# A minibinder against an AbrB/MazE/SpoVT family protein

The starting design was a 65-residue minibinder that met its target mainly through one strand and one helix. The target was an AbrB/MazE/SpoVT family DNA-binding domain-containing protein, or possibly one domain of it.

Target sequence: MPLTEEVTFKACLQKGNRVQVPKAVRWRFRLESNQVLRVMVCPVDVRMSWETFYGRMDKSGRITIPKLTLSLLQNRARQQTLTGAAMEVTLEPT

Starting design: DDDDDDPVFTLRIKRPSGKVYRLPLPRFAARGLGPAERRALEARKRRLYAAFFAAIDRLIAADAQ

This is the structural model for those sequences.
């Protein structure tokens, strides 16, 4: 179902540049695989450094962060990689 | 899986009104469970999250008074 509310959660950046959407969120908002989501993301340690993209959730509830988006986040964090970092993730109504 | 590897314990929900709710989530341990036990845990999680959000919805409705 389309989101009617903005929801924020924390997730670790997994290998393959993916973040897990929690089951509580997927069940509460009835999110479906391949549903288009407007995503805001930043590392927890680098607040106010959000990047926004549109993505689709896979069947396991993961969203892949685009390479360009991740590169911008890595540059702002002054990190060569963000794999394993805690990310703050916001899903916005579209 | 969001209950073993993810440090997510709090949701922030922003209503269209602009009001923000910070909601601590119940946690469940799934480590070492077989497939049938994981299925039973998932059913239990679904029930508890449903009850939790039903209580939250009543709180939100009261705030709108």
């Amino acid at each position: 179902m389309p989101l009617t509310e903005e929801v924020t959660f924390k997730a670790c950046l997994q290998k393959g540049n993916r973040v897990q959407v929690p089951k509580a969120v997927r069940w509460r908002f009835r999110l479906e695989s391949n549903q288009v989501l407007r995503v805001m993301v930043c590392p927890v340690d680098v607040r106010m450094s959000w990047e926004t993209f549109y993505g689709r959730m896979d069947k396991s509830g993961r969203i892949t962060i685009p390479k360009l988006t991740l590169s911008l986040l890595q540059n702002r964090a002054r990190q060569q990689t963000l794999t394993g970092a805690a990310m703050e993730v916001t899903l916005e109504p579209t | 899986d969001d209950d073993d590897d993810d440090p997510v314990f709090t949701l922030r929900i922003k209503r269209p009104s602009g009001k923000v709710y910070r909601l601590p989530l119940p946690r469940f341990a799934a480590r070492g469970l077989g497939p049938a036990e994981r299925r039973a845990l998932e059913a239990r999680k679904r029930r508890l999250y449903a009850a939790f959000f039903a209580a939250i919805d009543r709180l939100i409705a009261a705030d709108a008074q």

The binder's first strand paired with a target strand, its Arg12 and Lys14 making backbone hydrogen bonds to target Thr8 and Glu6. Binder Leu11 lay against target Val25, and binder Ile13 against target Glu5 and Phe29. The binder's helix gathered Glu42, Lys45, Arg46 and Tyr49 around Trp27 of a target helix, while binder Phe53 and Asp57 met target Arg28.

All structures and binding effects here are computed predictions, presumably reasonable, and none was measured.

## Round 1: K14D+R15E+L25M+E42D

Binder Lys14 had paired with target Glu6, and Leu25 had touched target Ala24. Binder Arg15 and Glu42 had formed salt bridges with target Glu5 and Lys23. With all four replaced, the variant ranked far lower than the start and had no reliable pose. Placing two carboxylates beside the target's glutamates probably caused repulsion, although no substitution was isolated.

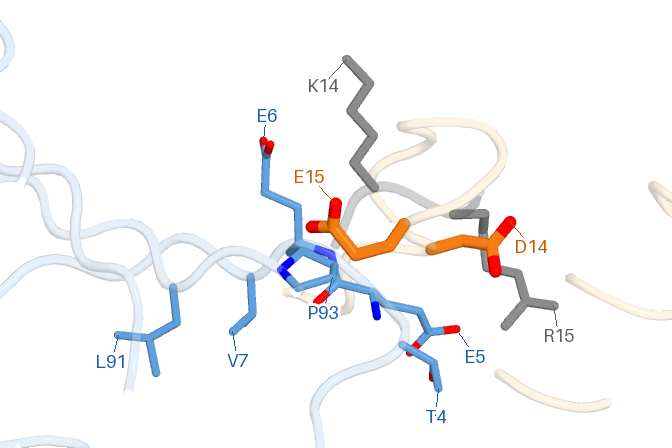
K14D and R15E overlaid on the earlier pose near target Glu5 and Glu6, with old side chains gray, new ones orange and target residues blue. These views use one predicted model apiece and draw its polar contacts as dashes; the discussion ignores those that don't recur across predictions.

## Round 2: K14R

Binder Lys14, lying along target Glu6, became arginine. Predicted binding was essentially unchanged, and the start remained the current lead. Arginine kept the backbone pairing and added a salt bridge to Glu6, perhaps worth little because water competes for surface charges.

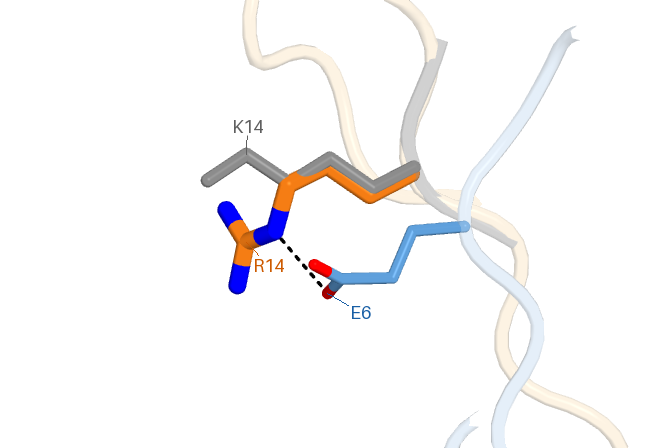
K14R beside target Glu6.

## Round 3: F53P

Proline replaced binder Phe53, a helix residue resting against target Arg28. The modelled interface deteriorated severely, and the binder could not be placed with confidence. Proline removes both the aromatic ring and a backbone hydrogen-bond donor, so packing and helix may both have suffered.

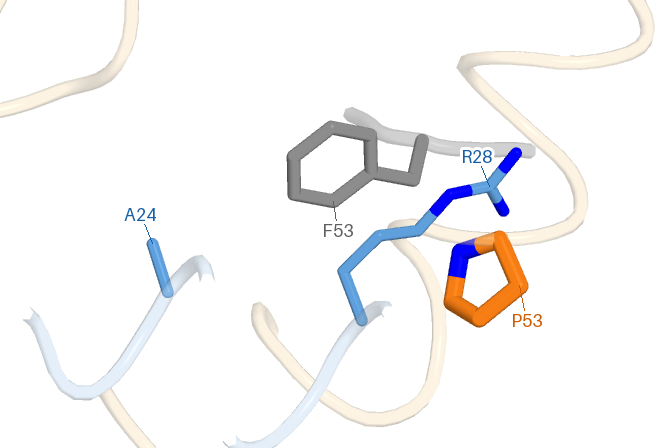
F53P overlaid on the earlier pose, with target Ala24 and Arg28.

## Round 4: F53E

The same phenylalanine beside target Arg28 next became glutamate. This variant was predicted to bind far worse, with no dependable pose. Glutamate suits a helix and could in principle pair with arginine, so the result suggested that the site needed the ring's broad nonpolar face more than an opposite charge.

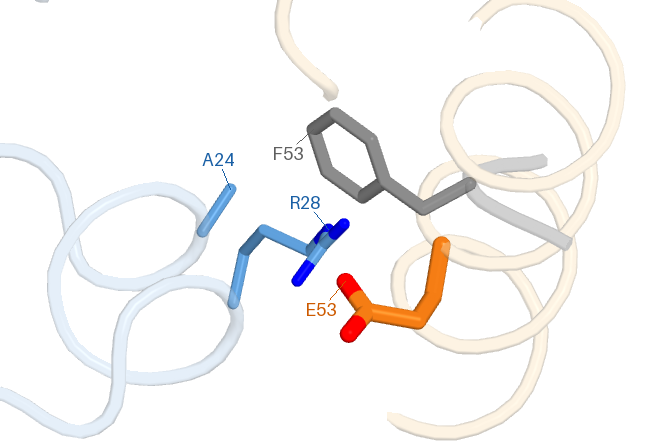
F53E near target Ala24 and Arg28.

## Round 5: A30E

Ala30, in a binder loop with no lasting target contact, became glutamate. The design ranked higher and became the current lead. Glu30 made no consistent contact either, so its direct interactions did not explain the gain. Longer-range attraction to the target's basic residues was one possibility.

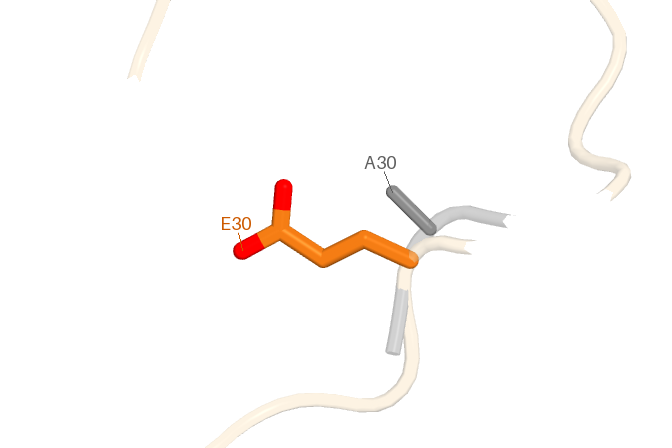
A30E, with no target residue near enough to draw.

## Round 6: D2P

Proline replaced Asp2 in the binder's acidic N-terminal tail, a position then free of stable target contacts. Predicted binding was reduced, and the substitution was dropped. Pro2 also stayed unengaged, leaving the loss unexplained by contacts.

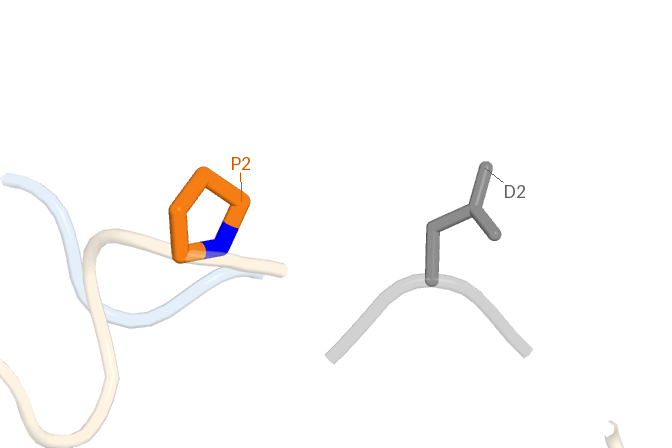
D2P, with the old binder overlaid on the new pose and no target residue in range.

## Round 7: I13L+P16E+K45R+F53H

Binder Ile13 had touched target Glu5 and Phe29, while Pro16 had grazed target Thr4 and Glu5. Binder Lys45 and Phe53 had met target Trp27 and Arg28. The combination ranked far below the current lead and gave no trustworthy pose. Disturbing two hydrophobic contacts while adding an acid near target Glu5 may have been responsible, but the effects could not be separated.

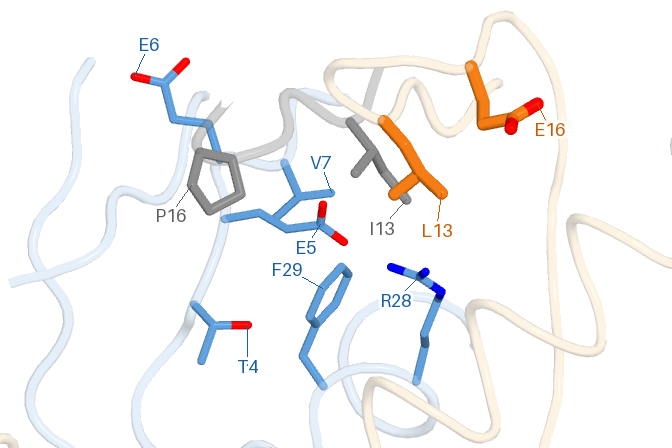
I13L and P16E near target Thr4, Glu5 and Phe29.

## Round 8: L11A

Binder Leu11, which lay on target Val25, was shortened to alanine. The ranking hardly moved, and leucine was retained. Ala11 only brushed that valine and the target strand, and binder Glu42 lost its packing against target Trp27. New contacts from binder Leu23, Leu25 and Phe53 to target Ala24, Pro22 and Trp27, respectively, may have compensated.

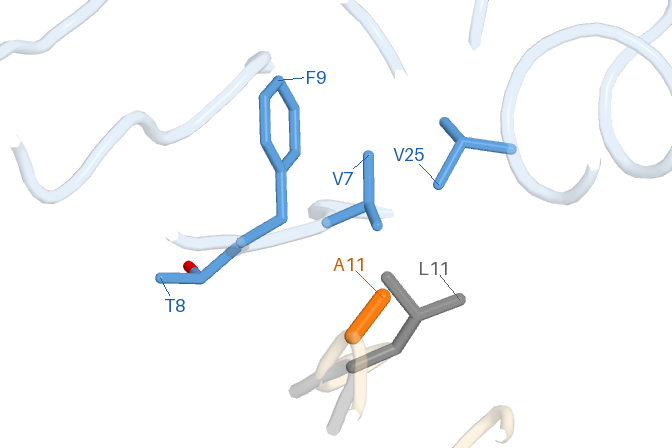
L11A with target Val7, Thr8, Phe9 and Val25.

## Round 9: D4F+D6W+V8G+F53Y

In the current lead, binder Asp4 made backbone hydrogen bonds to target Gln20 and Arg26, while binder Asp6, Val8 and Phe53 touched target Gln20, Pro22 and Arg28. Replacing them sharply reduced predicted binding and left the pose uncertain. Lost tail charge, a glycine-loosened strand or the added hydroxyl at position 53 could each have contributed.

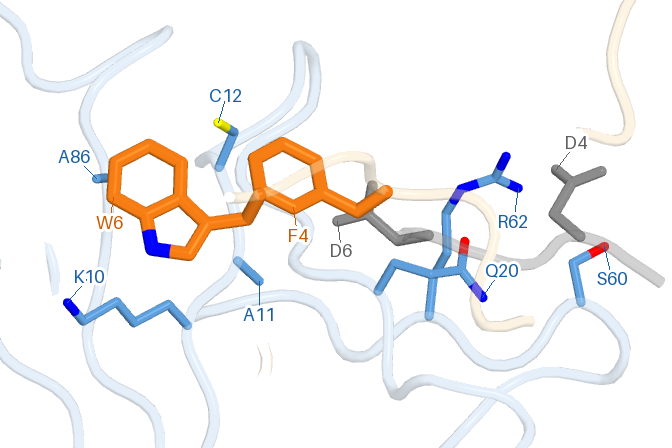
D6W and D4F overlaid on the earlier pose, near target Lys10, Gln20 and Arg62.

## Round 10: D4Y+K14Y

Tyrosines replaced binder Asp4, bonded to target Gln20 and Arg26, and binder Lys14, paired with target Glu6. The variant ranked much lower. Tyr4 held no lasting contact, and Tyr14 still hydrogen-bonded to Glu6 but lost the backbone pairing. Binder Arg12 and Arg15 also lost their packing against target Thr8 and Glu5, suggesting that the paired strands had loosened.

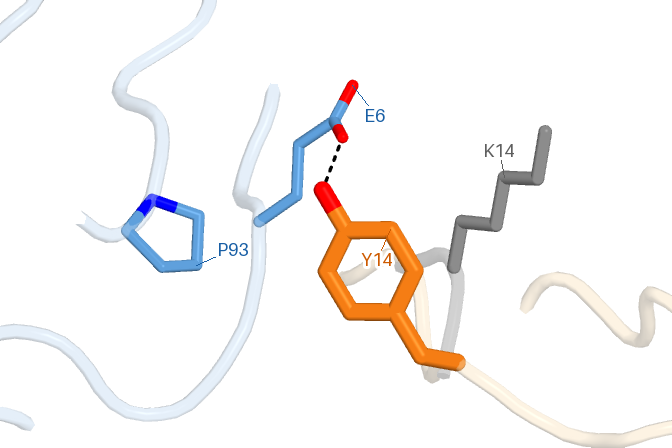
K14Y with target Glu6 and Pro93, the old binder overlaid on the new pose.

## Round 11: E42M

Binder Glu42, which formed a salt bridge with target Lys23 and leaned on target Trp27, became methionine. Predicted binding stayed about level, so the current lead stood. Met42 simply lay against Lys23, implying that the salt bridge was replaceable.

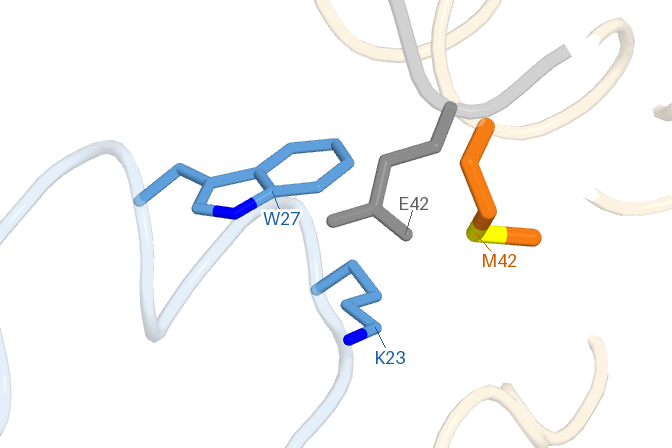
E42M with target Lys23 and Trp27.

## Round 12: D5W+L25T+K45W+D57V

Binder Asp5 had bonded to the backbone of target Lys23, and Leu25 had skimmed target Ala24. In the binder's helix, Lys45 had touched target Trp27 and Asp57 had formed a salt bridge with target Arg28. The modelled interface deteriorated greatly, leaving no credible pose. Removing two acids from the target's basic patch was a plausible cause, as was crowding by the tryptophans.

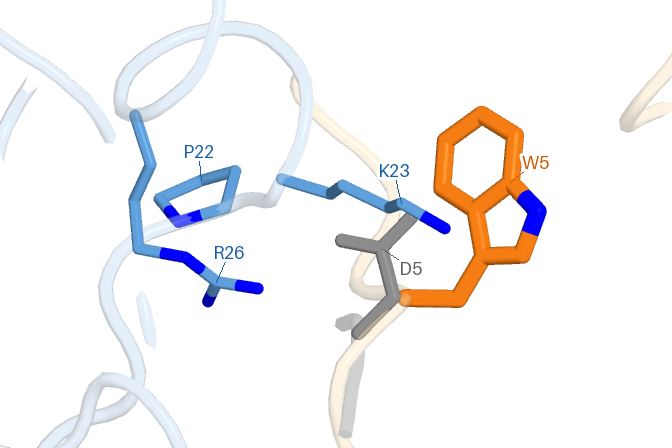
D5W near target Pro22, Lys23 and Arg26.

## Round 13: D4Y+I13K

Binder Asp4, bonded to target Gln20 and Arg26, became tyrosine, and Ile13, against target Glu5 and Phe29, became lysine. The pair was predicted to bind much worse, and no clear pose emerged. A charge beside the target's phenylalanine would probably be costly, but D4Y also featured in the loss of round 10 and could have contributed to both.

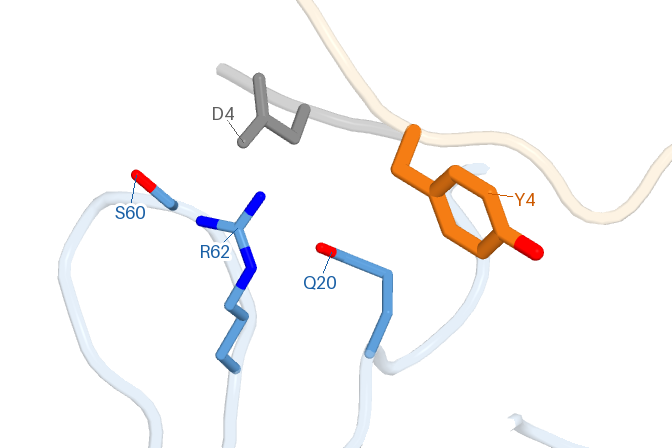
D4Y near target Gln20, Ser60 and Arg62.

## Round 14: P24R+E42N

Pro24, in the binder's second strand, had no regular target contact, whereas Glu42 engaged target Lys23 and Trp27. With arginine and asparagine in their places, predicted binding improved, and this became the current lead.

Asn42 hydrogen-bonded to target Lys23 and still touched Trp27, while binder Arg24 stayed unengaged. The pose shifted, bringing binder Phe9 onto target Pro22 and binder Phe53 onto target Ala24. Removing a proline may have let the strand settle differently, though neither substitution was tested alone.

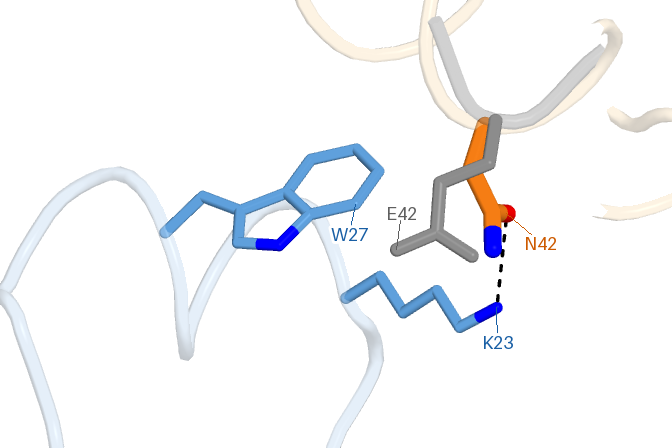
E42N with target Lys23 and Trp27.

## Round 15: K14R+R27K+K45M+A51G

Binder Lys14 had paired with target Glu6, and Lys45 had lain on target Trp27, close to the like charge of target Lys23. Binder Arg27 and Ala51 had no persistent target contacts. The variant ranked higher, and all four substitutions were carried forward.

Arg14 added a salt bridge to target Glu6, and Met45 kept the tryptophan contact without a positive charge. Since K14R alone had made little difference in round 2, relief of repulsion at position 45 was an attractive but unproven explanation.

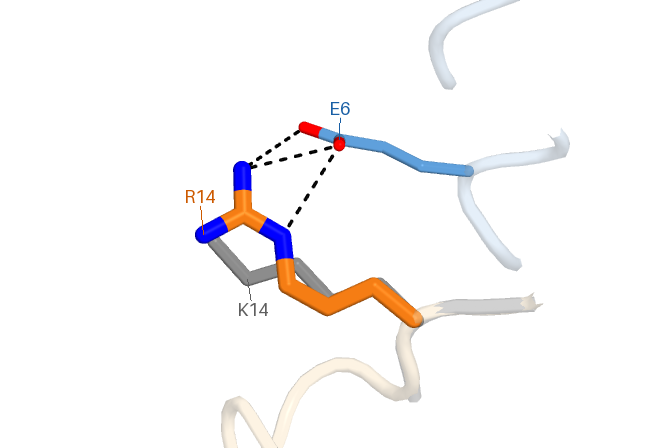
K14R next to target Glu6.

## Round 16: I13G+R14Y+E30N+F53L

Binder Ile13 and Arg14 held target Glu5, Glu6 and Phe29, and binder Phe53 covered target Ala24 and Arg28. Binder Glu30 by now formed a salt bridge with target Lys23. Substituting all four greatly reduced predicted binding, and the binder's placement became unreliable. The likely cause was the combined removal of two charge pairs and much hydrophobic surface.

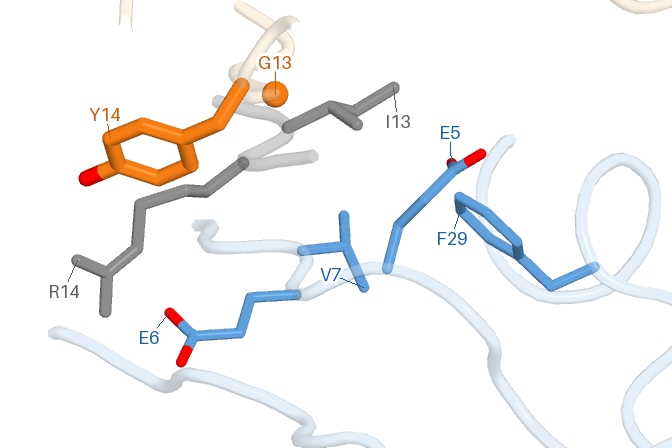
R14Y and I13G overlaid on the earlier pose, with target Glu5, Glu6 and Phe29.

## Round 17: D2N

Binder Asp2, now resting against target Lys10, became asparagine. The variant ranked about level with the current lead and was not adopted. Asn2 did not maintain the contact, which suggested that it had contributed little.

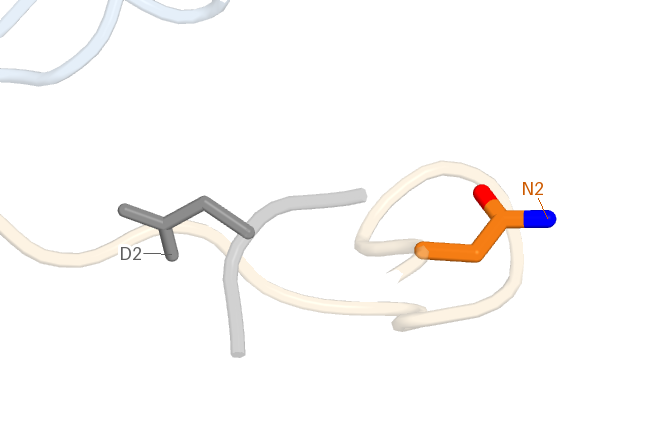
D2N, with the old binder overlaid on the new pose and no target residue close enough to show.

## Round 18: R31E+F52Y

Neither Arg31, in a binder loop, nor Phe52, in its helix, had a consistent partner on the target. Changing them to glutamate and tyrosine left predicted binding much the same, and neither was kept. The new residues also stayed out of the interface, which probably explained the tolerance.

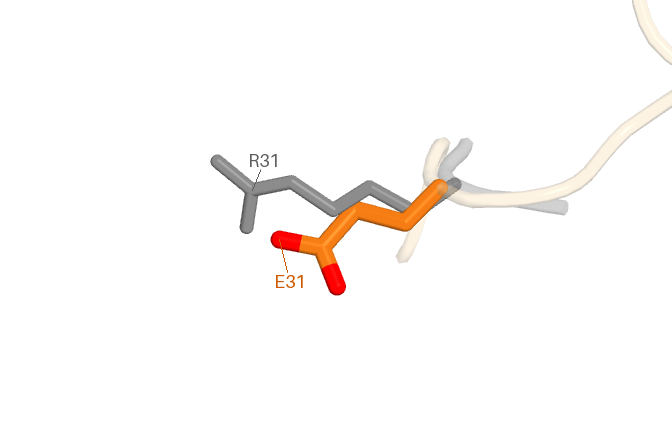
R31E, with no target residue within drawing distance.

## Round 19: L23I

Leu23, in the binder's second strand and without a stable target contact, became isoleucine. The modelled interface was neither appreciably better nor worse, and the current lead stood. Ile23 found no partner either, as might be expected of a conservative change outside the interface.

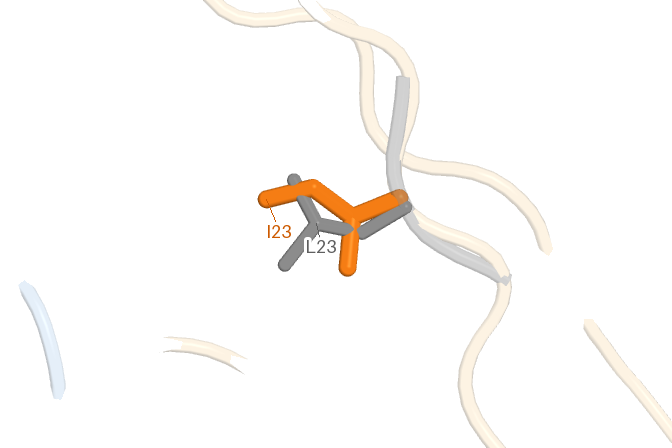
L23I, with no target residue nearby to draw.

## The final design and what the target wants

The best design came from round 15 and ranked far higher than the start, with a confidently predicted interface. It carried K14R+P24R+R27K+A30E+E42N+K45M+A51G.

Final design: DDDDDDPVFTLRIRRPSGKVYRLRLPKFAERGLGPAERRALNARMRRLYAGFFAAIDRLIAADAQ

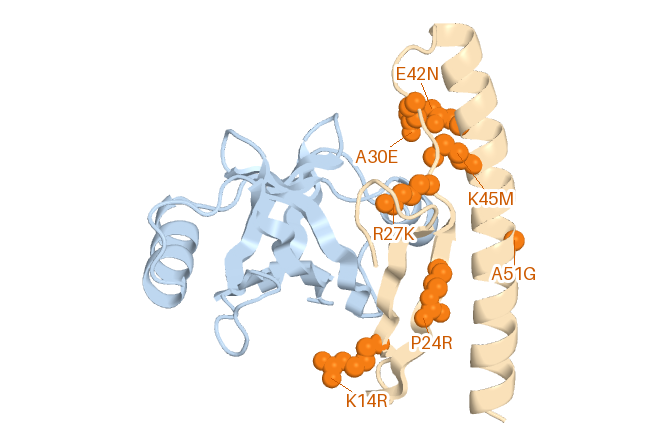
The final complex, with the target pale blue, the binder pale orange and side chains that differ from the start as orange spheres.

The predictions favored a binder strand whose positions 12 and 14 paired through the backbone with target Thr8 and Glu6. Basic side chains suited this acidic edge, where binder Arg12, Arg14 and Arg15 formed salt bridges with target Glu88, Glu6 and Glu5, although lysine served about equally at 14. Nonpolar binder residues at 9, 11 and 13 met target Pro22, Val25 and Phe29, and position 11 tolerated alanine.

Against the target helix, the clearest predicted preference was for phenylalanine at binder position 53, over target Ala24 and Arg28. Every variant lacking it ranked far lower, though only proline and glutamate were tested alone. Binder Asn42, Met45, Arg46 and Tyr49 surrounded target Trp27, the last two never having been varied. The best design had uncharged side chains at 42 and 45, and acids at 30 and 57 to meet target Lys23 and Arg28.

The predictions argued against replacing binder Phe53 or putting proline at position 2. Less certainly, because the evidence came from combined substitutions, they disfavored acids at binder positions 14 to 16, tyrosine at 14, glycine or lysine at 13, and aromatic residues in place of the tail's aspartates. A single salt bridge gained or lost made little difference to predicted binding, so preserving the strand pairing and aromatic packing appeared to matter more.